# Mutating an antibody Fv against a Saponaria officinalis protein

The target is an RNA ligase/cyclic nucleotide phosphodiesterase family protein from Saponaria officinalis.

Target sequence: MTTNDAEKYAPFAIWGIPSENVKDRIEIINRALREEFGGPKLDPHLTVVGMTSLTRADALKRFNAACQGLKAYPAHTKGVSIGSSFWQCVYVLLDTNPEVMETSAHCRKHFGYTSDMDTPYMPHMSLLYANLTNEEKQKALEKANALDDQFGDLGFTIDRLELWITDANETLSSWEKVDEFHLQKHCH

Starting Fv, numbered sequentially along each chain: VH: QVQLVESGGGVVQPGRSLRLSCAASGFTLSSYSMHWVRQAPGKGLEWVAVIRKRGGKKYYTDSVKGRFTISRDNSKNTLYLQMNTLRAEDTAVYYCARRIHYPYFDNVYSLDVWGKGTTVTVSS VL: DIQMTQSPSSLSASVGDRVTITCRASQSVNFALNWYQQKPGKAPKLLIYAALFLESGVPSRFSGSGSGTDFTLTISSLQPEDFATYYCQQSYSARYTFGGGTKVEIK

Computed backbone of the complex, before any changes:
């Protein structure tokens, strides 16, 4: 691990992990959508920092530094949507509340990004990865809403961040969890 | 269908002006950053200008700065490139292109929809 | 501006060949690197975004790799419709730049 990993660059991301009840609801929706439309099983998450070219040693150092002193924070879903690619096929948007936006900006700074983004961070959680036609995406959207009609307006907590290697393999078989950090609870 | 169609090209003498238009259909132009890219005969692609959706900020390649102005008319769903003080080196096919952001990725963009191009020839 | 150096400038290949095109950035662009295909008289078409990811509708024989400063486009088995010019382009800075292009011709 020490020599090859220290020199090799990989695509690292930071994920926020939703509370267990939200993970379960995403898994139910994802399973039903995959049964009809195909696509791989996904691990429920919110991308906090997207793919960043780092060595494993540097990613671990930056991840641990970013997580020091961070608190568990609230999130709220804001409707199910469809996108234009395998990687953004059917997903739920999150409200851009201060804690969600500030946690992402804080972690990005540790990963070497500037504080200003050209396009604002759009927090979301994928419900389906698949290559679908626009007609199929519309059907998938309707099915997601029918399966769980309150999922698009739901409050929850993010209390864990995870460090992952992600890549462009649509089977997701190359995705690897590298580390995790449990966020501090707020008092009371 | 999402589509971009350029017009307004032609043959002009050096020092003259032209205005290129890019009509968008199938999407709302003001919701996207929009670009102009040109290609001189037998040459590669050269980025020219962008107008961003947020605040309408504009950026230009150095060779056209002060001479070209990118703009849009949201009511007509149309992008423009005003080209003043044209030079022989401005001879090219001009493409308009739509920029897309990939929310799954930080700071990653591409030009996902291109028009057919319109030809500008600047010669004496 | 970030300079994009593409190599080779041209190549000749036969149908079925594996083709590899490289792109080098003058500074790190992380994953903000795209590949476009352009056929004569036509507009460019997006093939690969974020260095690694295939645009919808693009055949799986196309693939991208790399990050930072060094990037590769690969066509695993060249088809007749793949004879075209290929461009890399960085979107890391506000001022985009393209590589010089690689013309892929029939041998």
């Amino acid at each position: 691990m020490t020599t090859n990993d220290a020199e090799k660059y990989a695509p690292f991301a930071i994920w926020g992990i939703p509370s267990e009840n939200v993970k379960d609801r995403i898994e139910i929706i994802n399973r039903a959508l995959r049964e009809e439309f195909g696509g791989p099983k996904l691990d429920p998450h919110l991308t906090v920092v997207g793919m960043t070219s780092l060595t494993r040693a540097d990613a671990l150092k930056r991840f641990n530094a970013a997580c020091q002193g961070l608190k568990a924070y609230p999130a709220h879903t804001k409707g199910v949507s469809i996108g234009s690619s395998f990687w953004q096929c059917v997903y739920v948007l999150l409200d851009t509340n201060p804690e969600v936006m500030e946690t992402s900006a804080h972690c990005r700074k540790h990963f070497g990004y500037t504080s200003d983004m050209d396009t604002p961070y759009m927090p979301h959680m994928s419900l389906l990865y698949a290559n679908l036609t626009n007609e199929e995406k519309q059907k998938a959207l309707e099915k997601a809403n029918a399966l769980d009609d309150q999922f698009g307006d739901l409050g929850f907590t993010i209390d864990r961040l995870e460090l992952w290697i992600t890549d462009a393999n649509e089977t997701l078989s190359s995705w690897e969890k590298v580390d995790e950090f449990h966020l501090q609870k707020h008092c009371h | 269908q999402v589509q971009l169609v350029e017009s307004g090209g032609g043959v002009v003498q050096p020092g003259r002006s032209l205005r290129l238009s890019c009509a968008a259909s199938g999407f709302t132009l003001s919701s996207y950053s929009m670009h102009w890219v040109r290609q001189a005969p037998g040459k590669g692609l050269e980025w020219v200008a962008v107008i961003r959706k947020r605040g309408g900020k504009k950026y230009y390649t150095d060779s056209v700065k002060g001479r070209f102005t990118i703009s849009r008319d949201n009511s007509k769903n149309t992008l423009y490139l005003q080209m003043n003080t044209l030079r022989a080196e401005d001879t090219a096919v001009y493409y308009c292109a739509r920029r897309i952001h990939y929310p799954y990725f930080d700071n990653v963009y591409s030009l996902d929809v291109w028009g057919k191009g319109t030809t500008v020839t600047v010669s004496s | 501006d970030i300079q994009m150096t593409q190599s080779p400038s041209s190549l000749s290949a036969s149908v079925g060949d594996r083709v590899t095109i490289t792109c080098r950035a003058s500074q790190s662009v992380n994953f903000a690197l795209n590949w476009y295909q352009q056929k004569p008289g036509k507009a460019p078409k997006l093939l690969i975004y974020a260095a690694l990811f295939l645009e919808s509708g693009v055949p799986s024989r196309f693939s991208g790799s790399g990050s930072g400063t060094d990037f590769t486009l690969t066509i695993s088995s060249l088809q007749p419709e793949d004879f075209a010019t290929y461009y890399c382009q960085q979107s890391y800075s506000a001022r985009y730049t393209f590589g010089g292009g690689t013309k892929v011709e029939i041998k």

All structures and binding outcomes here are computed predictions, not measurements.

## CDR-H2 and the light-chain loops

The binder bearing VH R54->I, in CDR-H2, is predicted to engage the target about as tightly as the starting design, which stays the incumbent. Isoleucine rests on target P120 as arginine did, so this contact seems not to need a charge. VH Y104 also settles against target T47.

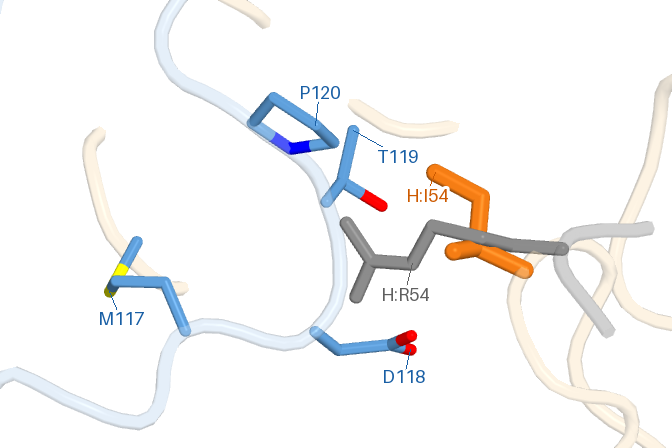
VH R54->I near target T119 and P120, with the old side chain gray, the new one orange and target residues blue. Only one of the repeated predictions is pictured each time, with dashes for its possible hydrogen bonds; some don't hold up in repeat predictions, and the text doesn't count them.

With VH D106->G in CDR-H3 and VL F53->W in CDR-L2, the modelled grip is about the same, and neither mutation is kept. Glycine gives up a salt bridge to target R108 and a hydrogen bond to the target G50 backbone. Tryptophan keeps target W87 and A168 but trades M51 and D167 for E170, while VL F31 leaves target T52.

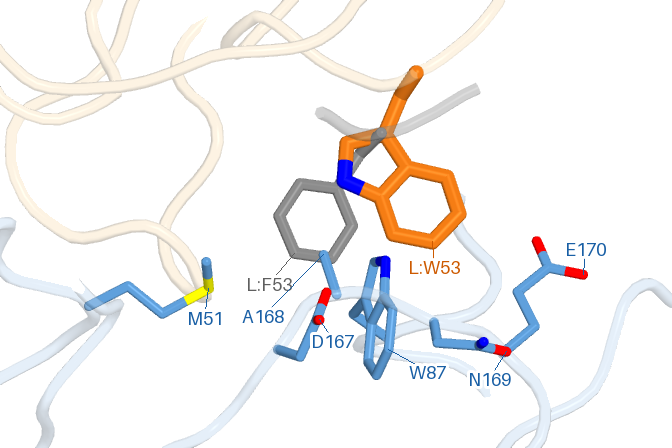
VL F53->W beside target M51, W87, A168 and E170.

If the binder undergoes VL F53->Y, its complex is expected to form less readily, so phenylalanine stays. Tyrosine holds target W87 and A168 but loses M51 and D167. VH K57 gains a salt bridge to target D116, while VH R54, R99 and D106 each lose an interaction. The tryptophan variant shed the same two contacts at position 53 without penalty, so that local loss is an incomplete explanation.

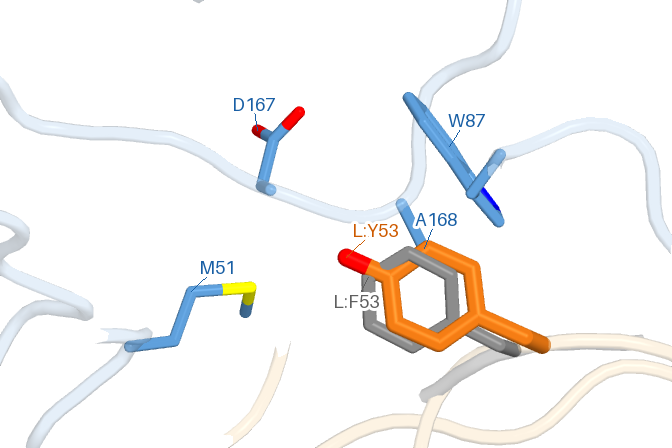
VL F53->Y beside target M51, W87, D167 and A168.

The variant bearing VH R54->G and VL N30->L, in CDR-L1, is predicted to engage the target far less tightly than the incumbent and is dropped. It yields no reliable bound structure. VL N30 had packed on target T52 and hydrogen-bonded to target Y113 and the S53 backbone, bonds a leucine side chain cannot make. Glycine also removes the side chain facing target P120, so either mutation could be responsible.

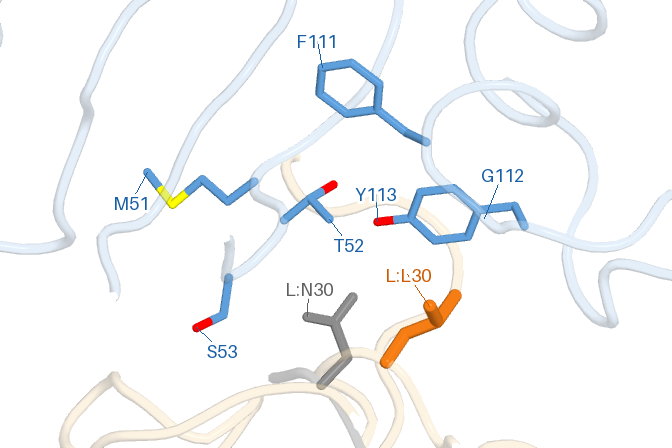
VL N30->L with target T52, S53 and Y113.

## CDR-H3 and its surroundings

With VH D106->G alone, the predicted grip is about the same, and the incumbent stands. The bonds to target R108 and G50 again vanish, while VH Y104 gains a backbone hydrogen bond to target Q88. The salt bridge appears dispensable, perhaps because its reward barely covers the cost of stripping water from two charges.

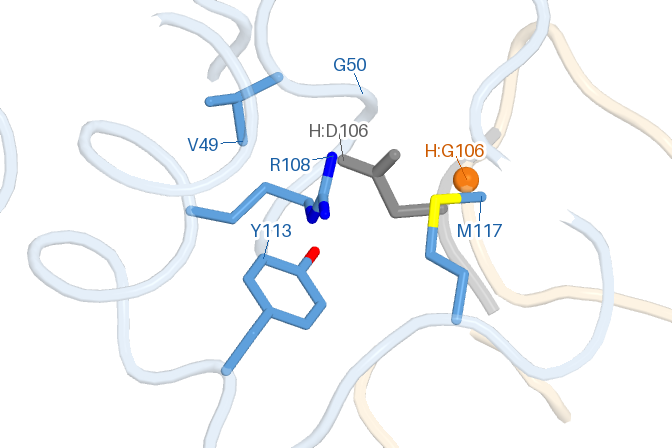
VH D106->G near target G50 and R108.

If the binder undergoes VH Y104->L, its complex is expected to form more readily, and this variant becomes the incumbent. Tyrosine only brushed a scatter of target residues, including H45, Y129 and W175. Leucine packs on target M51, W87 and A168 and forms a backbone-to-backbone hydrogen bond with M51. A compact, branched side chain probably seats better on this nonpolar patch. Elsewhere, VH K57 pairs with target D116, VH R99 loses its bond to target T119, and VL F31 and F53 release target M51.

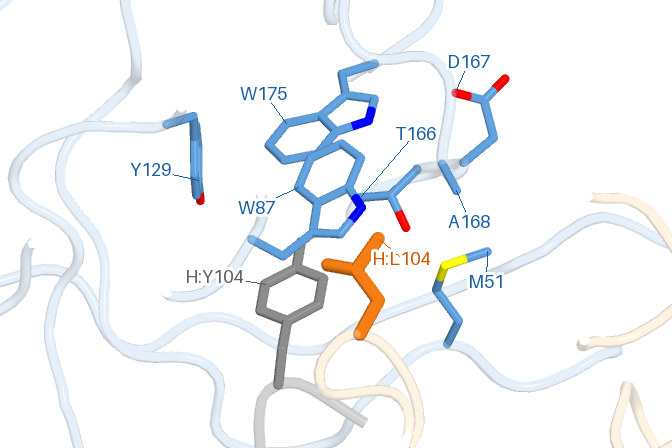
VH Y104->L among target M51, W87, A168 and W175.

The binder bearing VH R99->S is predicted to engage the target as tightly as the incumbent and is not adopted. Serine is too short to replace arginine's salt bridge to target D118, but VH S33 now hydrogen-bonds to that aspartate, which may compensate.

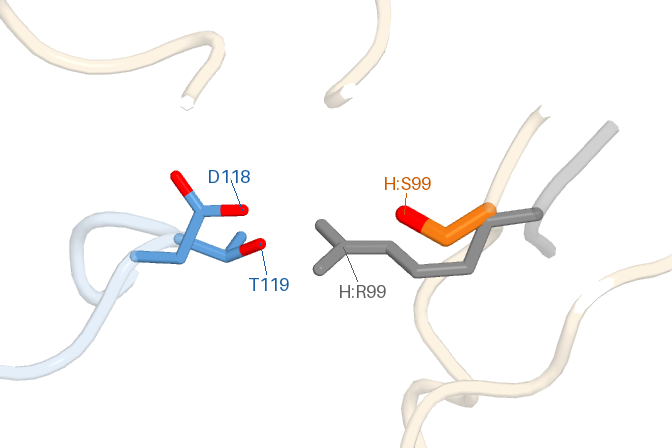
VH R99->S near target D118 and T119.

With VH N107->Y, the modelled grip is worse, so asparagine stays. Asparagine grazed target Y113 and M117, whereas tyrosine packs on both and hydrogen-bonds to Y113. However, VH D106 loses its packing on target Y113, and the bridge from VH K57 to target D116 breaks. The large ring may win its contacts at the expense of the surrounding fit.

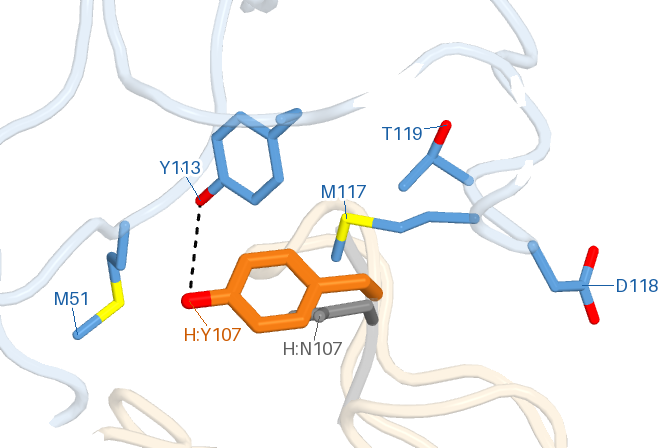
VH N107->Y against target Y113 and M117.

## Around target A168, P120 and Y113

If the binder undergoes VL F53->L, its complex is expected to form as readily as before, leaving the incumbent in place. Phenylalanine by now packs only on target A168, and leucine does the same, so a ring seems unnecessary. VH R52 gains a salt bridge to target D116, while VH Y109 stops packing on target D118.

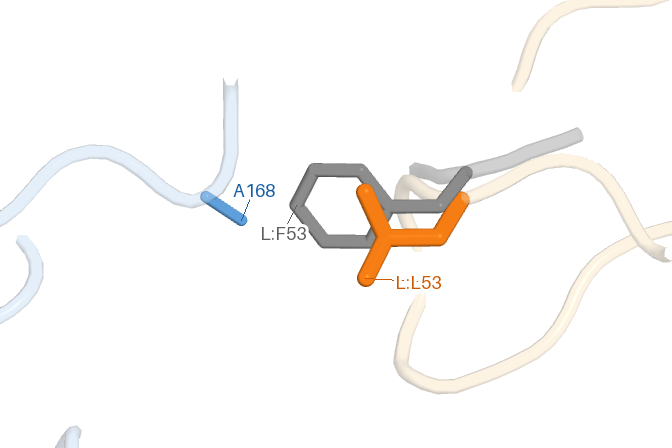
VL F53->L beside target A168.

The variant bearing VH R54->Q is predicted to engage the target as tightly as the incumbent and is set aside. Arginine only skims target P120 in the incumbent, and glutamine makes no lasting contact, so there is apparently little to lose.

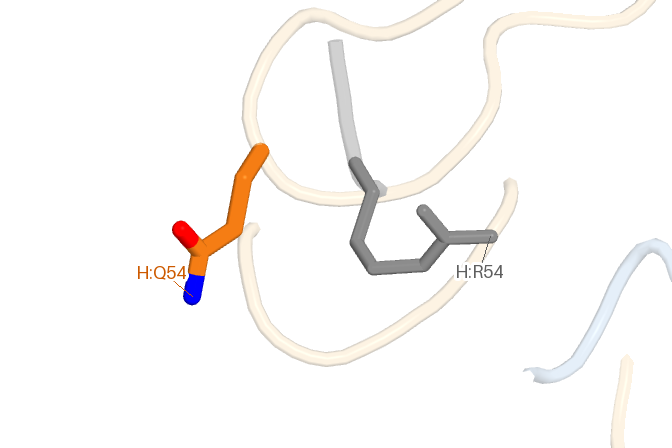
VH R54->Q, with the old binder laid onto the new pose and no target residue close enough to draw.

With VH N107->D, the computed grip is about the same, and the incumbent is unchanged. Aspartate packs on target Y113, which asparagine only grazed. The two side chains are nearly the same size, suggesting that this position accepts a charge more easily than bulk.

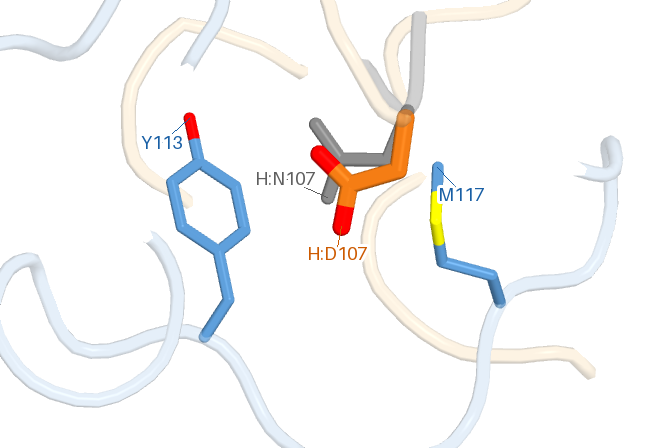
VH N107->D near target Y113 and M117.

If the binder undergoes VH R54->F and VH F105->E, its complex is expected to form less readily, and both are discarded. The new phenylalanine packs on target T119 and P120, and VL N30 and F31 gain contacts with target M51. Glutamate still lies against M51, but puts a charge where a nonpolar ring met the methionine. That mismatch is a plausible cause, though neither mutation is tested alone.

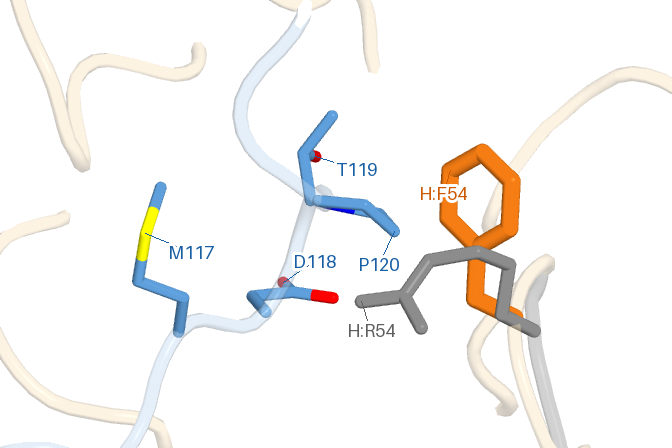
VH R54->F beside target T119 and P120.

## The target's M51 and D118 loops

The binder bearing VH L104->A and VL F53->L is predicted to engage the target less tightly than the incumbent, which is retained. Alanine loses leucine's firm packing and backbone hydrogen bond, merely brushing target M51 and W87, while VL L53 still meets target A168. New packing appears elsewhere on target M51 and M117, but VH K57 loses target D116. Since VL F53->L alone was neutral, the shortened side chain at VH 104 is the likely cause.

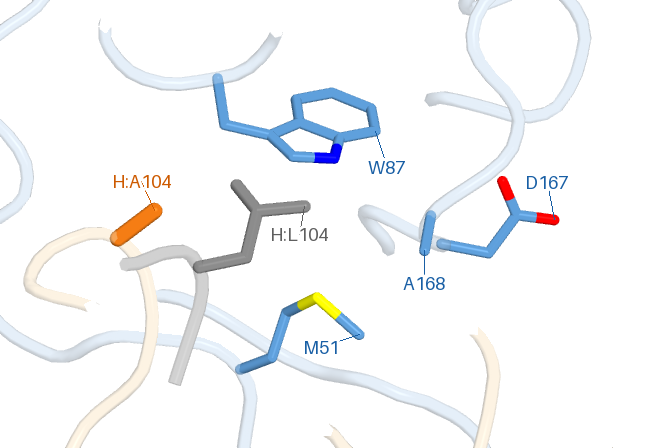
VH L104->A near target M51, W87 and A168.

With VH R99->N and VH L104->Y, the predicted grip is worse, and neither carries forward. Asparagine hardly reaches target D118, and tyrosine abandons leucine's patch for target H45 and W175. The binder shifts, gaining some CDR-H3 packing but losing the bonds from VH K57 to target D116 and VH Y109 to target T119. This fits the earlier preference for leucine, although asparagine may contribute.

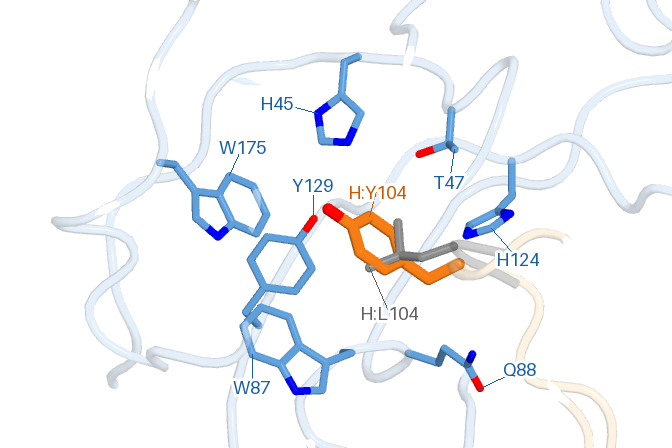
VH L104->Y near target H45, W87 and W175, with the old binder laid onto the new pose.

If the binder undergoes VH R99->Q, its complex is expected to form more readily, making this the new incumbent. Glutamine replaces the salt bridge to target D118 with a hydrogen bond, and VH S33 adds another. Target D116 gains a salt bridge from VH R52 and a hydrogen bond from VH Y59. Serine at 99 also recruited VH S33 without any gain, so glutamine's advantage may lie in reaching D118 itself while leaving room for the other partners.

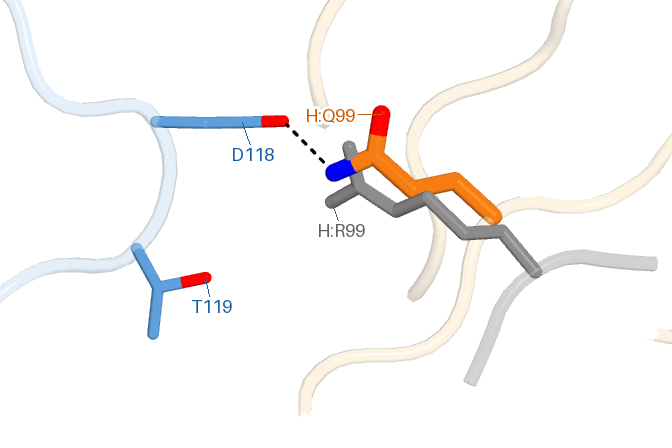
VH R99->Q beside target D118 and T119.

The variant bearing VL F31->L in CDR-L1 and VL S93->T in CDR-L3 is predicted to engage the target more tightly than the incumbent and replaces it. Phenylalanine packed on target P11, T52 and S53, whereas leucine keeps only S53. Neither residue at VL 93 holds a contact. VL N30 moves its packing from target T52 to S53, VH R54 settles on target P120, and VH D106 meets target M117. These contacts do not clearly explain the gain, and neither mutation can be credited alone.

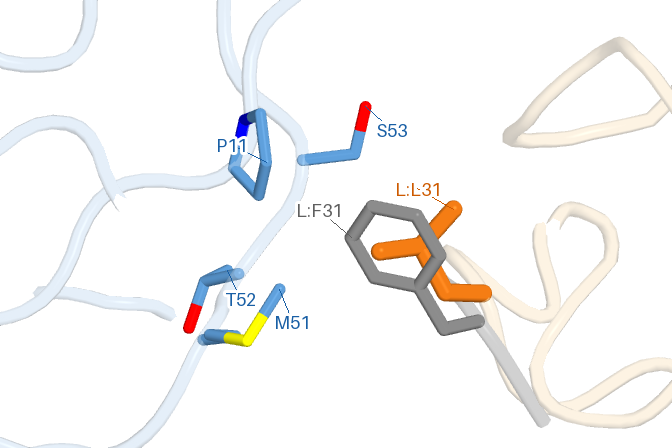
VL F31->L near target P11, T52 and S53.

## The whole interface

The best design carries VH R99->Q, VH Y104->L, VL F31->L and VL S93->T. It is predicted to bind far better than the start, with a confidently modelled interface.

Final sequence: VH: QVQLVESGGGVVQPGRSLRLSCAASGFTLSSYSMHWVRQAPGKGLEWVAVIRKRGGKKYYTDSVKGRFTISRDNSKNTLYLQMNTLRAEDTAVYYCARQIHYPLFDNVYSLDVWGKGTTVTVSS VL: DIQMTQSPSSLSASVGDRVTITCRASQSVNLALNWYQQKPGKAPKLLIYAALFLESGVPSRFSGSGSGTDFTLTISSLQPEDFATYYCQQSYTARYTFGGGTKVEIK

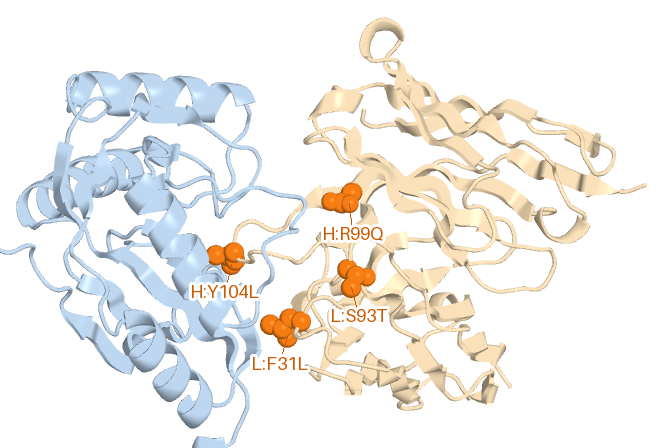
The final complex, with the target pale blue, the binder pale orange and side chains that differ from the start as orange spheres.

The predictions favor a medium-sized hydrophobic side chain on target M51, W87 and A168. Leucine at VH 104 fills that role better than tyrosine and, apparently, alanine, with VH F105 and VL F53 packing alongside.

At target D116 and D118, they favor a network of hydrogen-bond donors and positive charges from VH S33, R52, K57 and Y59, with neutral glutamine at VH 99 and VH Y109 bonding to neighboring target T119. Target S53 is met by the polar VL N30 and S67 and by VL L31, which is favored together with VL T93.

VH 54 accepts isoleucine or glutamine, VH 106 glycine and VL 53 leucine, all without predicted gain. The predictions argue against tyrosine at VH 107 or VL 53 and, less certainly because they come from paired mutations, against a charge at VH 105 or the loss of asparagine at VL 30.